Designing a minibinder against aspartate kinase

The target is an aspartate kinase from the Terrabacteria group, possibly just one domain of it.

Target sequence: MKLNILDSTFSIVKIPPTATIPSWATTCDIFSITRTDEELSIVYPTDCLPINEEFEEVESDWKYIKVEGVLDFGLTGILASLANPLAENKISIFAICTFNMDYLLVKSHSIEKARFVLENEGHSFI

The binder has 87 residues and starts as: GSAIVRLIRRRLEAIRNDPSIEVVEAEVRRVGDDWFLIEVLYRWKGGYFSFAAAAPDDDRPEELVEAARAAKSPREKVERILEVLRR

Structure prediction before any mutation:
């Protein structure tokens, strides 16, 4: 598959589940927001986070790998075909297939090894 | 790490808590000694969505596999996997 490592570094931020979605959380180009009964979770470019705001928890130093091109959402195992070789090489990932695109979330310190592993599996990076 | 497991739990909780989501398939398997890979395919508002993740689990990747195997439906697989991960 054709893959693209996004330039930004991302953070995963936890805030209370009853909070209104902050206005800053939708102003950058790329974000992900998940609400559950227990938390409101935001994946967001680190450089876009507000200065001096306190969060319940912050996990930093993540990179997104975007899957480029058209995906067949009716086929299972597409994301697993990316995740499995990374797991075999001890690289944790979280991958989501959305309506229009797929993203893989990988720690920054693993991004170069992840690129190498995925290229060896026949994927290409732009 | 534990951050990826927290992301997995959050996604599974969102699926469990939304009855409008149809879980089409959920699978978990062991990768090596102490790692697991999970994949969930689901339908929501007429569209297909999926996520996959791989992480170490110091406790028991095999317990995750056994919990999923005991389930009678894909939605029950999600529920049982989540219960193991929340321990």
């Amino acid at each position: 598959m054709k893959l693209n490592i996004l330039d930004s570094t991302f953070s995963i931020v936890k805030i209370p589940p009853t909070a209104t979605i902050p206005s800053w959380a939708t102003t950058c180009d790329i974000f992900s927001i998940t609400r559950t009964d227990e938390e409101l979770s935001i994946v967001y470019p680190t450089d876009c986070l507000p200065i001096n705001e306190e969060f319940e928890e912050v996990e930093s130093d993540w990179k997104y790998i975007k899957v480029e091109g058209v995906l067949d959402f009716g086929l299972t195992g597409i994301l697993a075909s990316l995740a499995n070789p990374l797991a075999e090489n001890k690289i944790s990932i979280f991958a989501i297939c959305t309506f229009n695109m797929d993203y893989l979330l990988v720690k920054s310190h693993s991004i170069e090894k992840a690129r190498f592993v995925l290229e060896n599996e026949g994927h290409s990076f732009i | 790490g534990s951050a990826i497991v927290r992301l997995i739990r959050r996604r599974l909780e969102a699926i469990r808590n939304d009855p409008s989501i149809e879980v089409v398939e959920a699978e978990v398997r062991r990768v090596g000694d102490d790692w697991f890979l999970i994949e969930v395919l689901y339908r929501w508002k007429g569209g297909y969505f999926s996520f996959a993740a791989a992480a170490p689990d110091d406790d028991r990747p095999e317990e995750l596999v056994e919990a999923a195997r005991a389930a009678k439906s894909p939605r029950e697989k999600v529920e049982r996997i989540l219960e193991v991960l929340r321990r």

The site includes a target strand running through I93 to C97, a helix carrying A83, N84 and A87, and an acidic patch at D37, E38 and E39. The binder pairs its third strand with that target strand and lays its first helix across the neighbouring sheet. All structures and effects on binding here come from prediction, not measurement. Each round edits the parent sequence, the best binder so far.

What does L41I do in the binder's second strand?

Result: Predicted affinity is about the same, and the parent sequence stays. Leucine packs against target T76, whereas the similarly greasy isoleucine only grazes target L75.

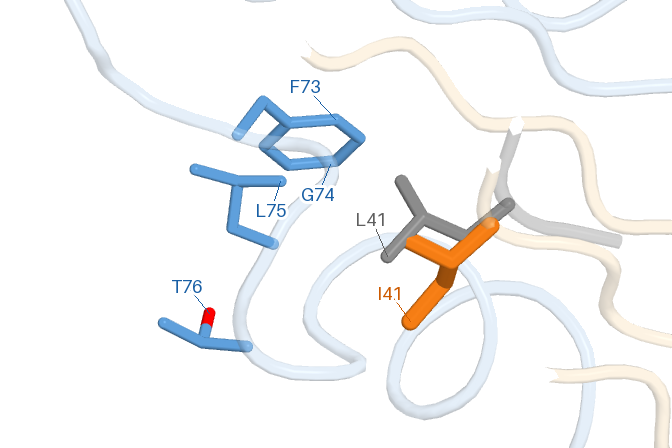
L41I near target L75 and T76, with the old side chain gray, the new one orange and target residues blue. In every panel, a dashed line is a polar contact in that particular model; the text counts only contacts that most of the models share.

How do R6Q and R10A fare in the first helix?

Result: The modelled interface improves, and both edits carry forward. The arginines give up salt bridges to target E59 and E39, respectively. Q6 packs against target K14 and E39 and takes over R10's hydrogen bond to target S41, while A10 rests on target T34. Smaller, neutral residues may fit better here, though neither edit is tested alone.

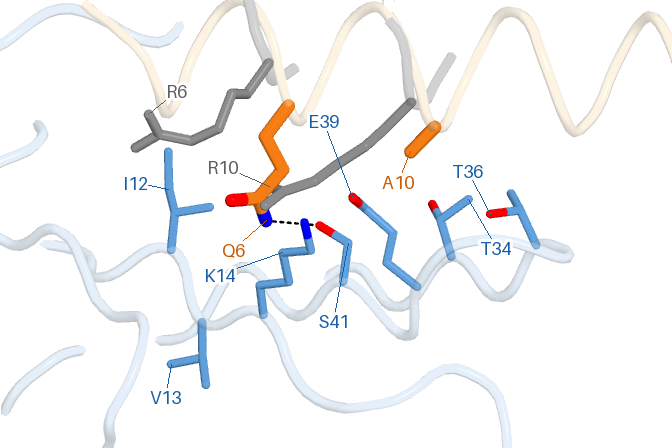
R6Q and R10A with target K14, T34, E39 and S41.

What about W35Y in the second strand?

Result: Computed binding hardly moves, so tryptophan stays. Tyrosine keeps the packing on target A87, K90 and I91 and hydrogen-bonds to target S92 and the K90 backbone. Either ring seems to serve.

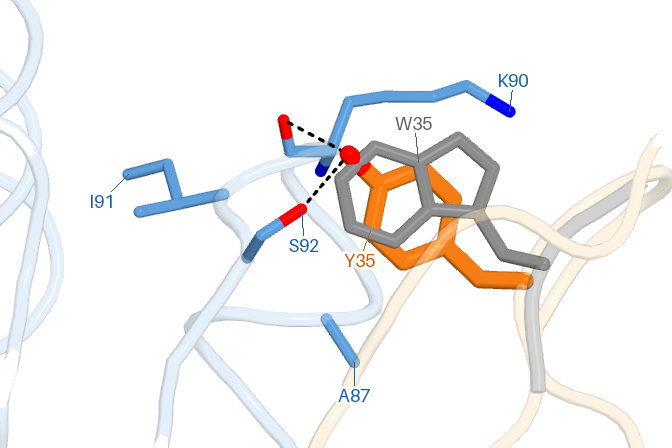
W35Y with target A87, K90, I91 and S92.

What follows from A3E in the first helix with A52I in the third strand?

Result: Predicted affinity is lower, and both are dropped. No reliable pose emerges. In the parent sequence, A3 sits against target E59 and W62, and A52 pairs with target A95 beside L79. Charge repulsion at the first position or crowding at the second could be responsible.

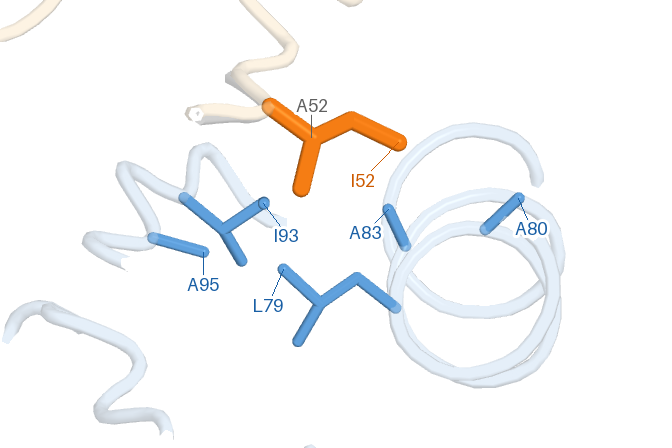
A52I with target L79, A83 and A95.

How does the third strand respond to F51M and A53L?

Result: Computed binding goes down sharply, with no trustworthy pose, and neither edit is kept. Both original residues pack on target F94, and F51 also meets target I96. Losing a flat ring or enlarging the alanine may spoil this fit.

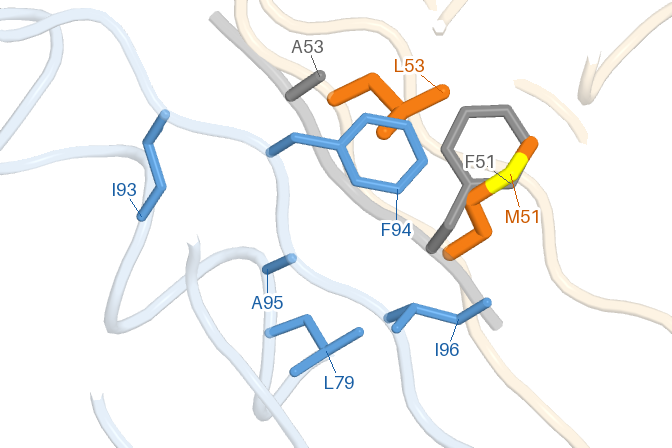
F51M and A53L, laid onto the earlier design's pose, with target F94 and I96.

And A54F, one position along?

Result: The modelled interface deteriorates badly, so alanine stays. A54 pairs its backbone with target I93 and points its methyl at target A87. The variant has no dependable pose, probably because a ring cannot fit there.

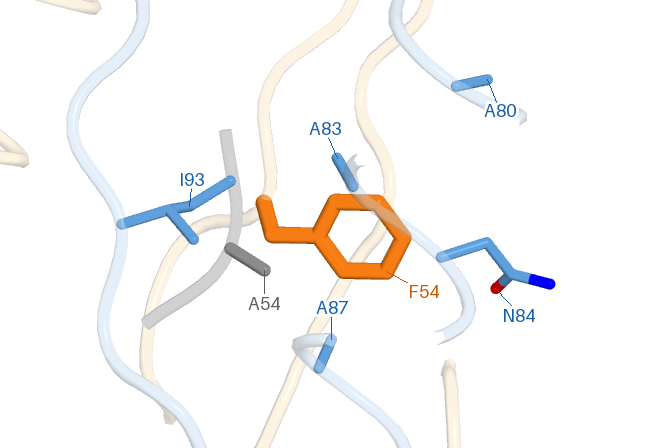
A54F with target A87 and I93.

What does E13H do in the first helix?

Result: Predicted affinity is higher, and H13 joins the parent sequence. Glutamate hydrogen-bonds to target T36 but puts negative charge beside target E38. Histidine still packs on both and hydrogen-bonds to target D37. Relief of repulsion is a likely reason.

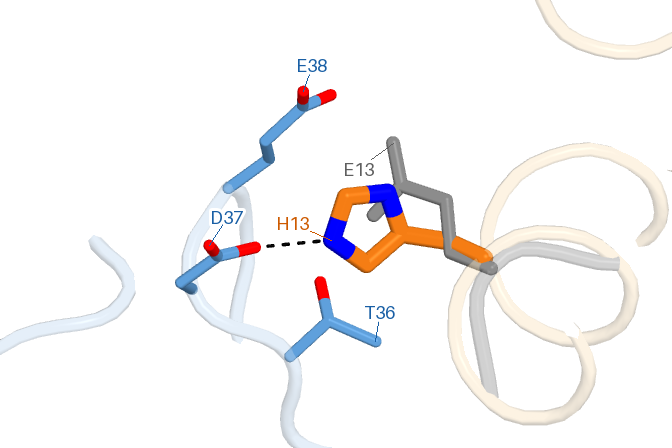
E13H with target T36, D37 and E38.

What comes of S50D in the third strand?

Result: Computed binding goes down steeply, and the edit is discarded. Serine's backbone pairs with target C97, while the aspartate variant cannot be placed with confidence. Burying a charge at this strand junction would probably be costly.

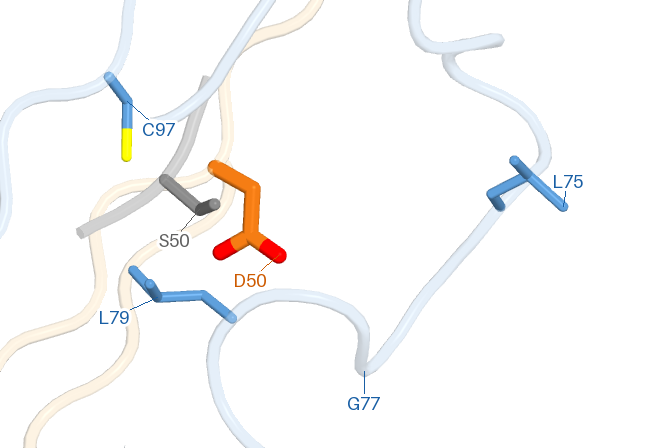
S50D with target L75, L79 and C97.

How do L7F and I8V in the first helix combine with R29D in the first strand?

Result: The modelled interface deteriorates, and the parent sequence stands. F7 keeps leucine's contacts with target I12, V43 and F94 and reaches target L105, while V8 stays on F94. D29 loses arginine's hydrogen bond to target N84. That loss or the bulkier F7 may matter, but the round cannot separate them.

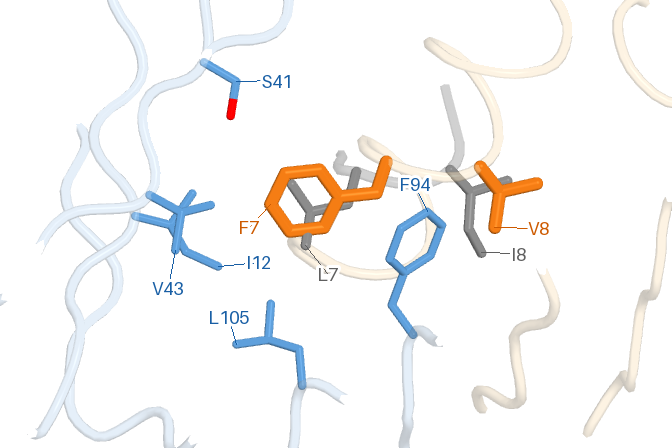
L7F and I8V with target I12, V43, F94 and L105.

What happens with I4V and H13E in the first helix?

Result: Predicted affinity is lower, so both are set aside. Valine keeps target W62 and I93 but no longer reaches F94. E13 puts a negative charge near target D37, where histidine had a hydrogen bond. This agrees with the earlier round at position 13, though I4V may contribute.

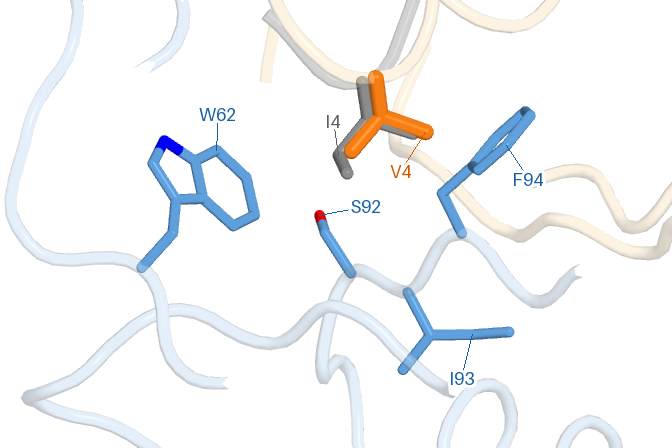
I4V with target W62, I93 and F94.

What is the effect of L37F in the second strand?

Result: Computed binding goes up, and F37 is carried forward. Both side chains pack on target A83 and N84, but the ring may cover this helix face more fully. Binder R29 also gains a salt bridge to target E88, while binder W35 loses contact with target A87.

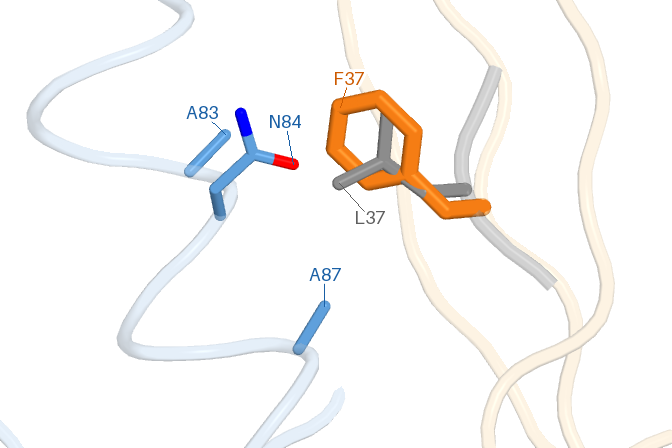
L37F with target A83, N84 and A87.

How does V31A play out in the first strand?

Result: Predicted affinity is much lower, and valine is retained. Its packing on target A87, E88 and K90 gives way to just a backbone hydrogen bond with K90, and binder R29 loses its salt bridge. Alanine seems too small to support this edge.

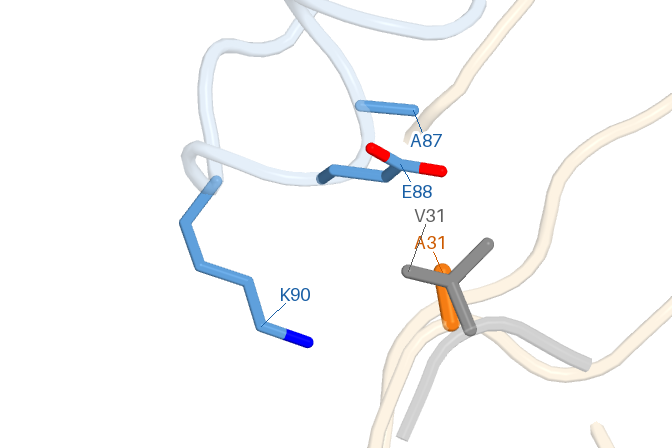
V31A with target A87, E88 and K90.

What does A52V do in the third strand?

Result: The modelled interface is essentially unchanged, so alanine stays. Valine preserves the backbone pairing with target A95 and adds packing on target L79 and A83. There appears to be room for it, but little reward.

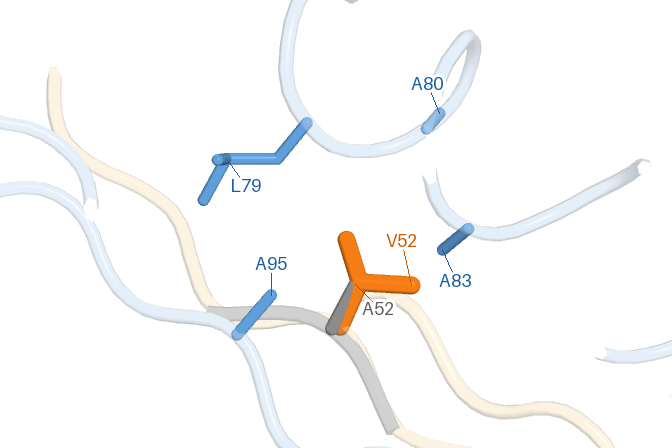
A52V with target L79, A83 and A95.

What about I8Y in the first helix with E39S in the second strand?

Result: Computed binding goes down, and neither edit survives. Y8 still packs on target F94, but binder A53 loses that contact and binder L7 loses target V43, perhaps displaced by the ring. S39 also gives up glutamate's faint contact with target L79 and A80, so the cause is uncertain.

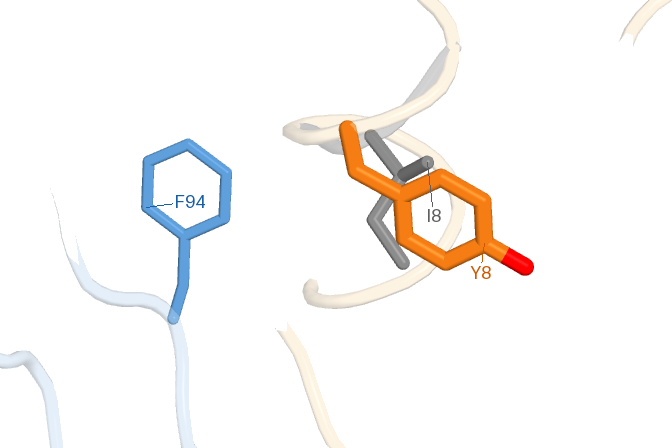
I8Y with target F94.

How does I8V fare alongside Y48E in the third strand?

Result: The modelled interface improves, and both enter the parent sequence. V8 keeps isoleucine's contact with target F94. Y48 only brushes target C97, whereas E48 packs on target L75. That closer contact may help, but neither edit can take the credit alone.

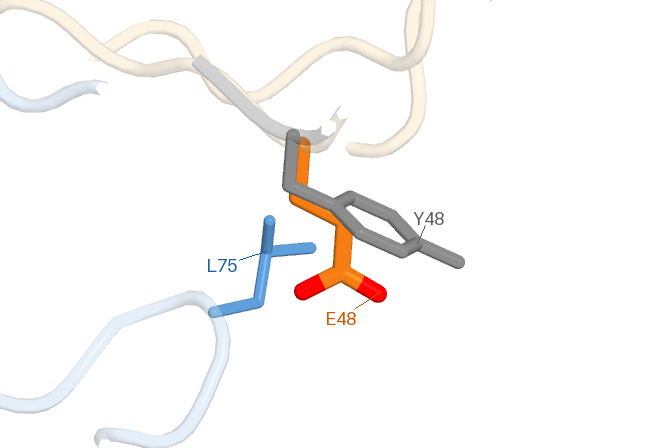
Y48E with target L75.

What follows from R9D, L41V and R86Y, in the first helix, second strand and third helix?

Result: Predicted affinity is far lower, and all three are dropped. D9 turns a salt bridge with target E39 into repulsion, Y86 touches target E38 without arginine's salt bridge, and V41 loses target L75 and T76. Removing positive charge opposite the acidic patch is a plausible cause.

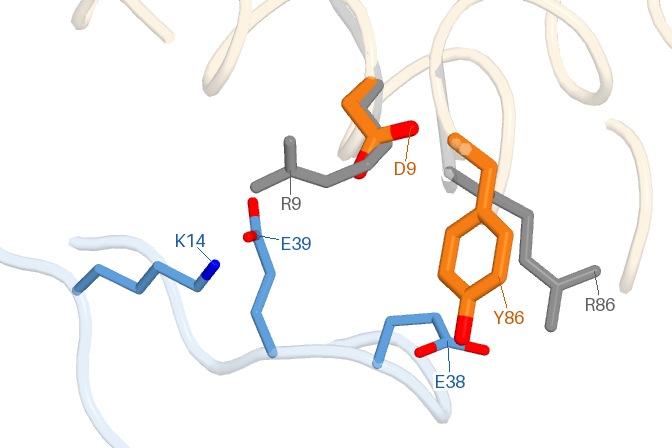
R9D and R86Y with target K14, E38 and E39.

What does S73T do in a binder loop?

Result: Computed binding holds roughly level, and serine stays. Neither residue makes lasting contact with the target.

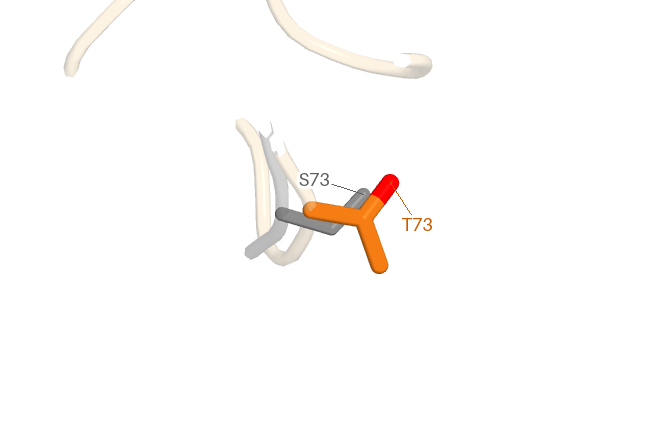
S73T, with no target residue close enough to be drawn.

How do Y42G in the second strand, F49Y in the third and K72P in a loop fare together?

Result: Predicted affinity is higher, and all three are kept. Positions 42 and 72 have no steady target contact before or after. F49 packs on target T98, while Y49 only skims C97 and T98. Binder E48 gains packing on target C97 and binder L41 loses target T76. These contacts do not explain the gain.

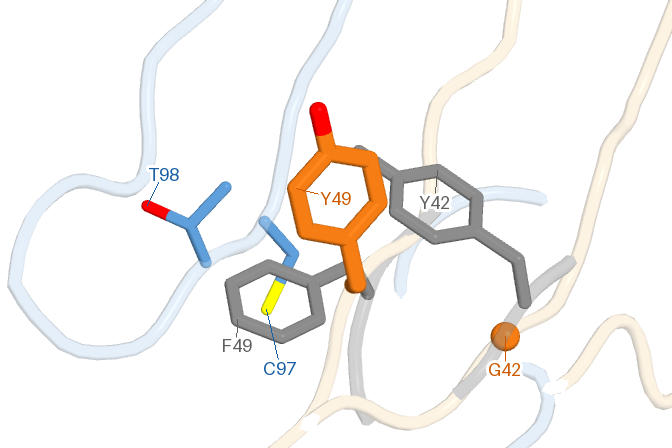
F49Y and Y42G with target C97 and T98.

What comes of A53R in the third strand?

Result: The modelled interface deteriorates severely, and alanine stays. A53 sits against target F94, and the arginine variant yields no credible pose. As with leucine in the earlier paired edit, a larger side chain probably lacks room.

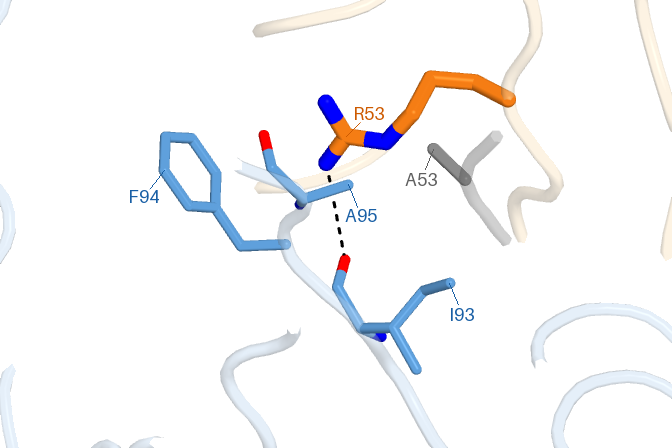
A53R with target I93, F94 and A95.

The best design overall carries R6Q, I8V, R10A, E13H, L37F, Y42G, Y48E, F49Y and K72P. Its interface is confidently modelled, and its predicted binding is far better than at the start.

Final sequence: GSAIVQLVRARLHAIRNDPSIEVVEAEVRRVGDDWFFIEVLGRWKGGEYSFAAAAPDDDRPEELVEAARAAPSPREKVERILEVLRR

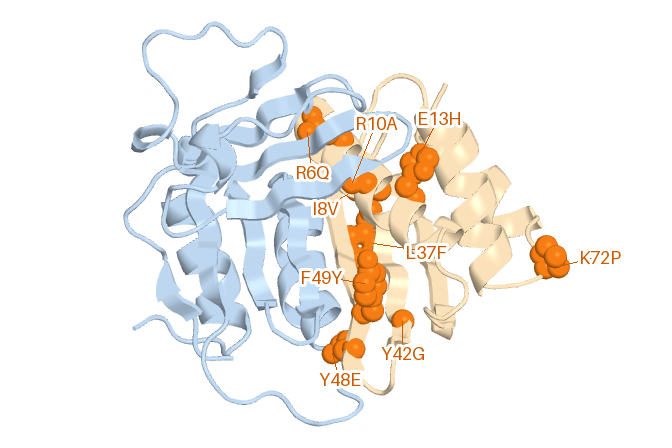
The final complex, with the target pale blue, the binder pale orange and side chains that differ from the start as orange spheres.

What does this target want from a binder? The predictions favor backbone pairing of binder positions 50, 52 and 54 with target C97, A95 and I93. They favor small, uncharged side chains there and at 53, with valine tolerated at 52. Target F94 is best surrounded by nonpolar binder residues such as I4, L7, V8, F51 and A53, with A3 beside target W62.

Along the target's helix and the loop after it, the predictions favor binder V31, an aromatic ring at 35 and phenylalanine at 37, with R29 reaching target N84 and E88. Around the acidic patch they favor binder H13, Q6 together with A10, and probably arginine at 9 and 86. The edits to avoid are added bulk at 53 or 54, aspartate at 50, shrinking V31, and negative charge facing target D37, E38 and E39.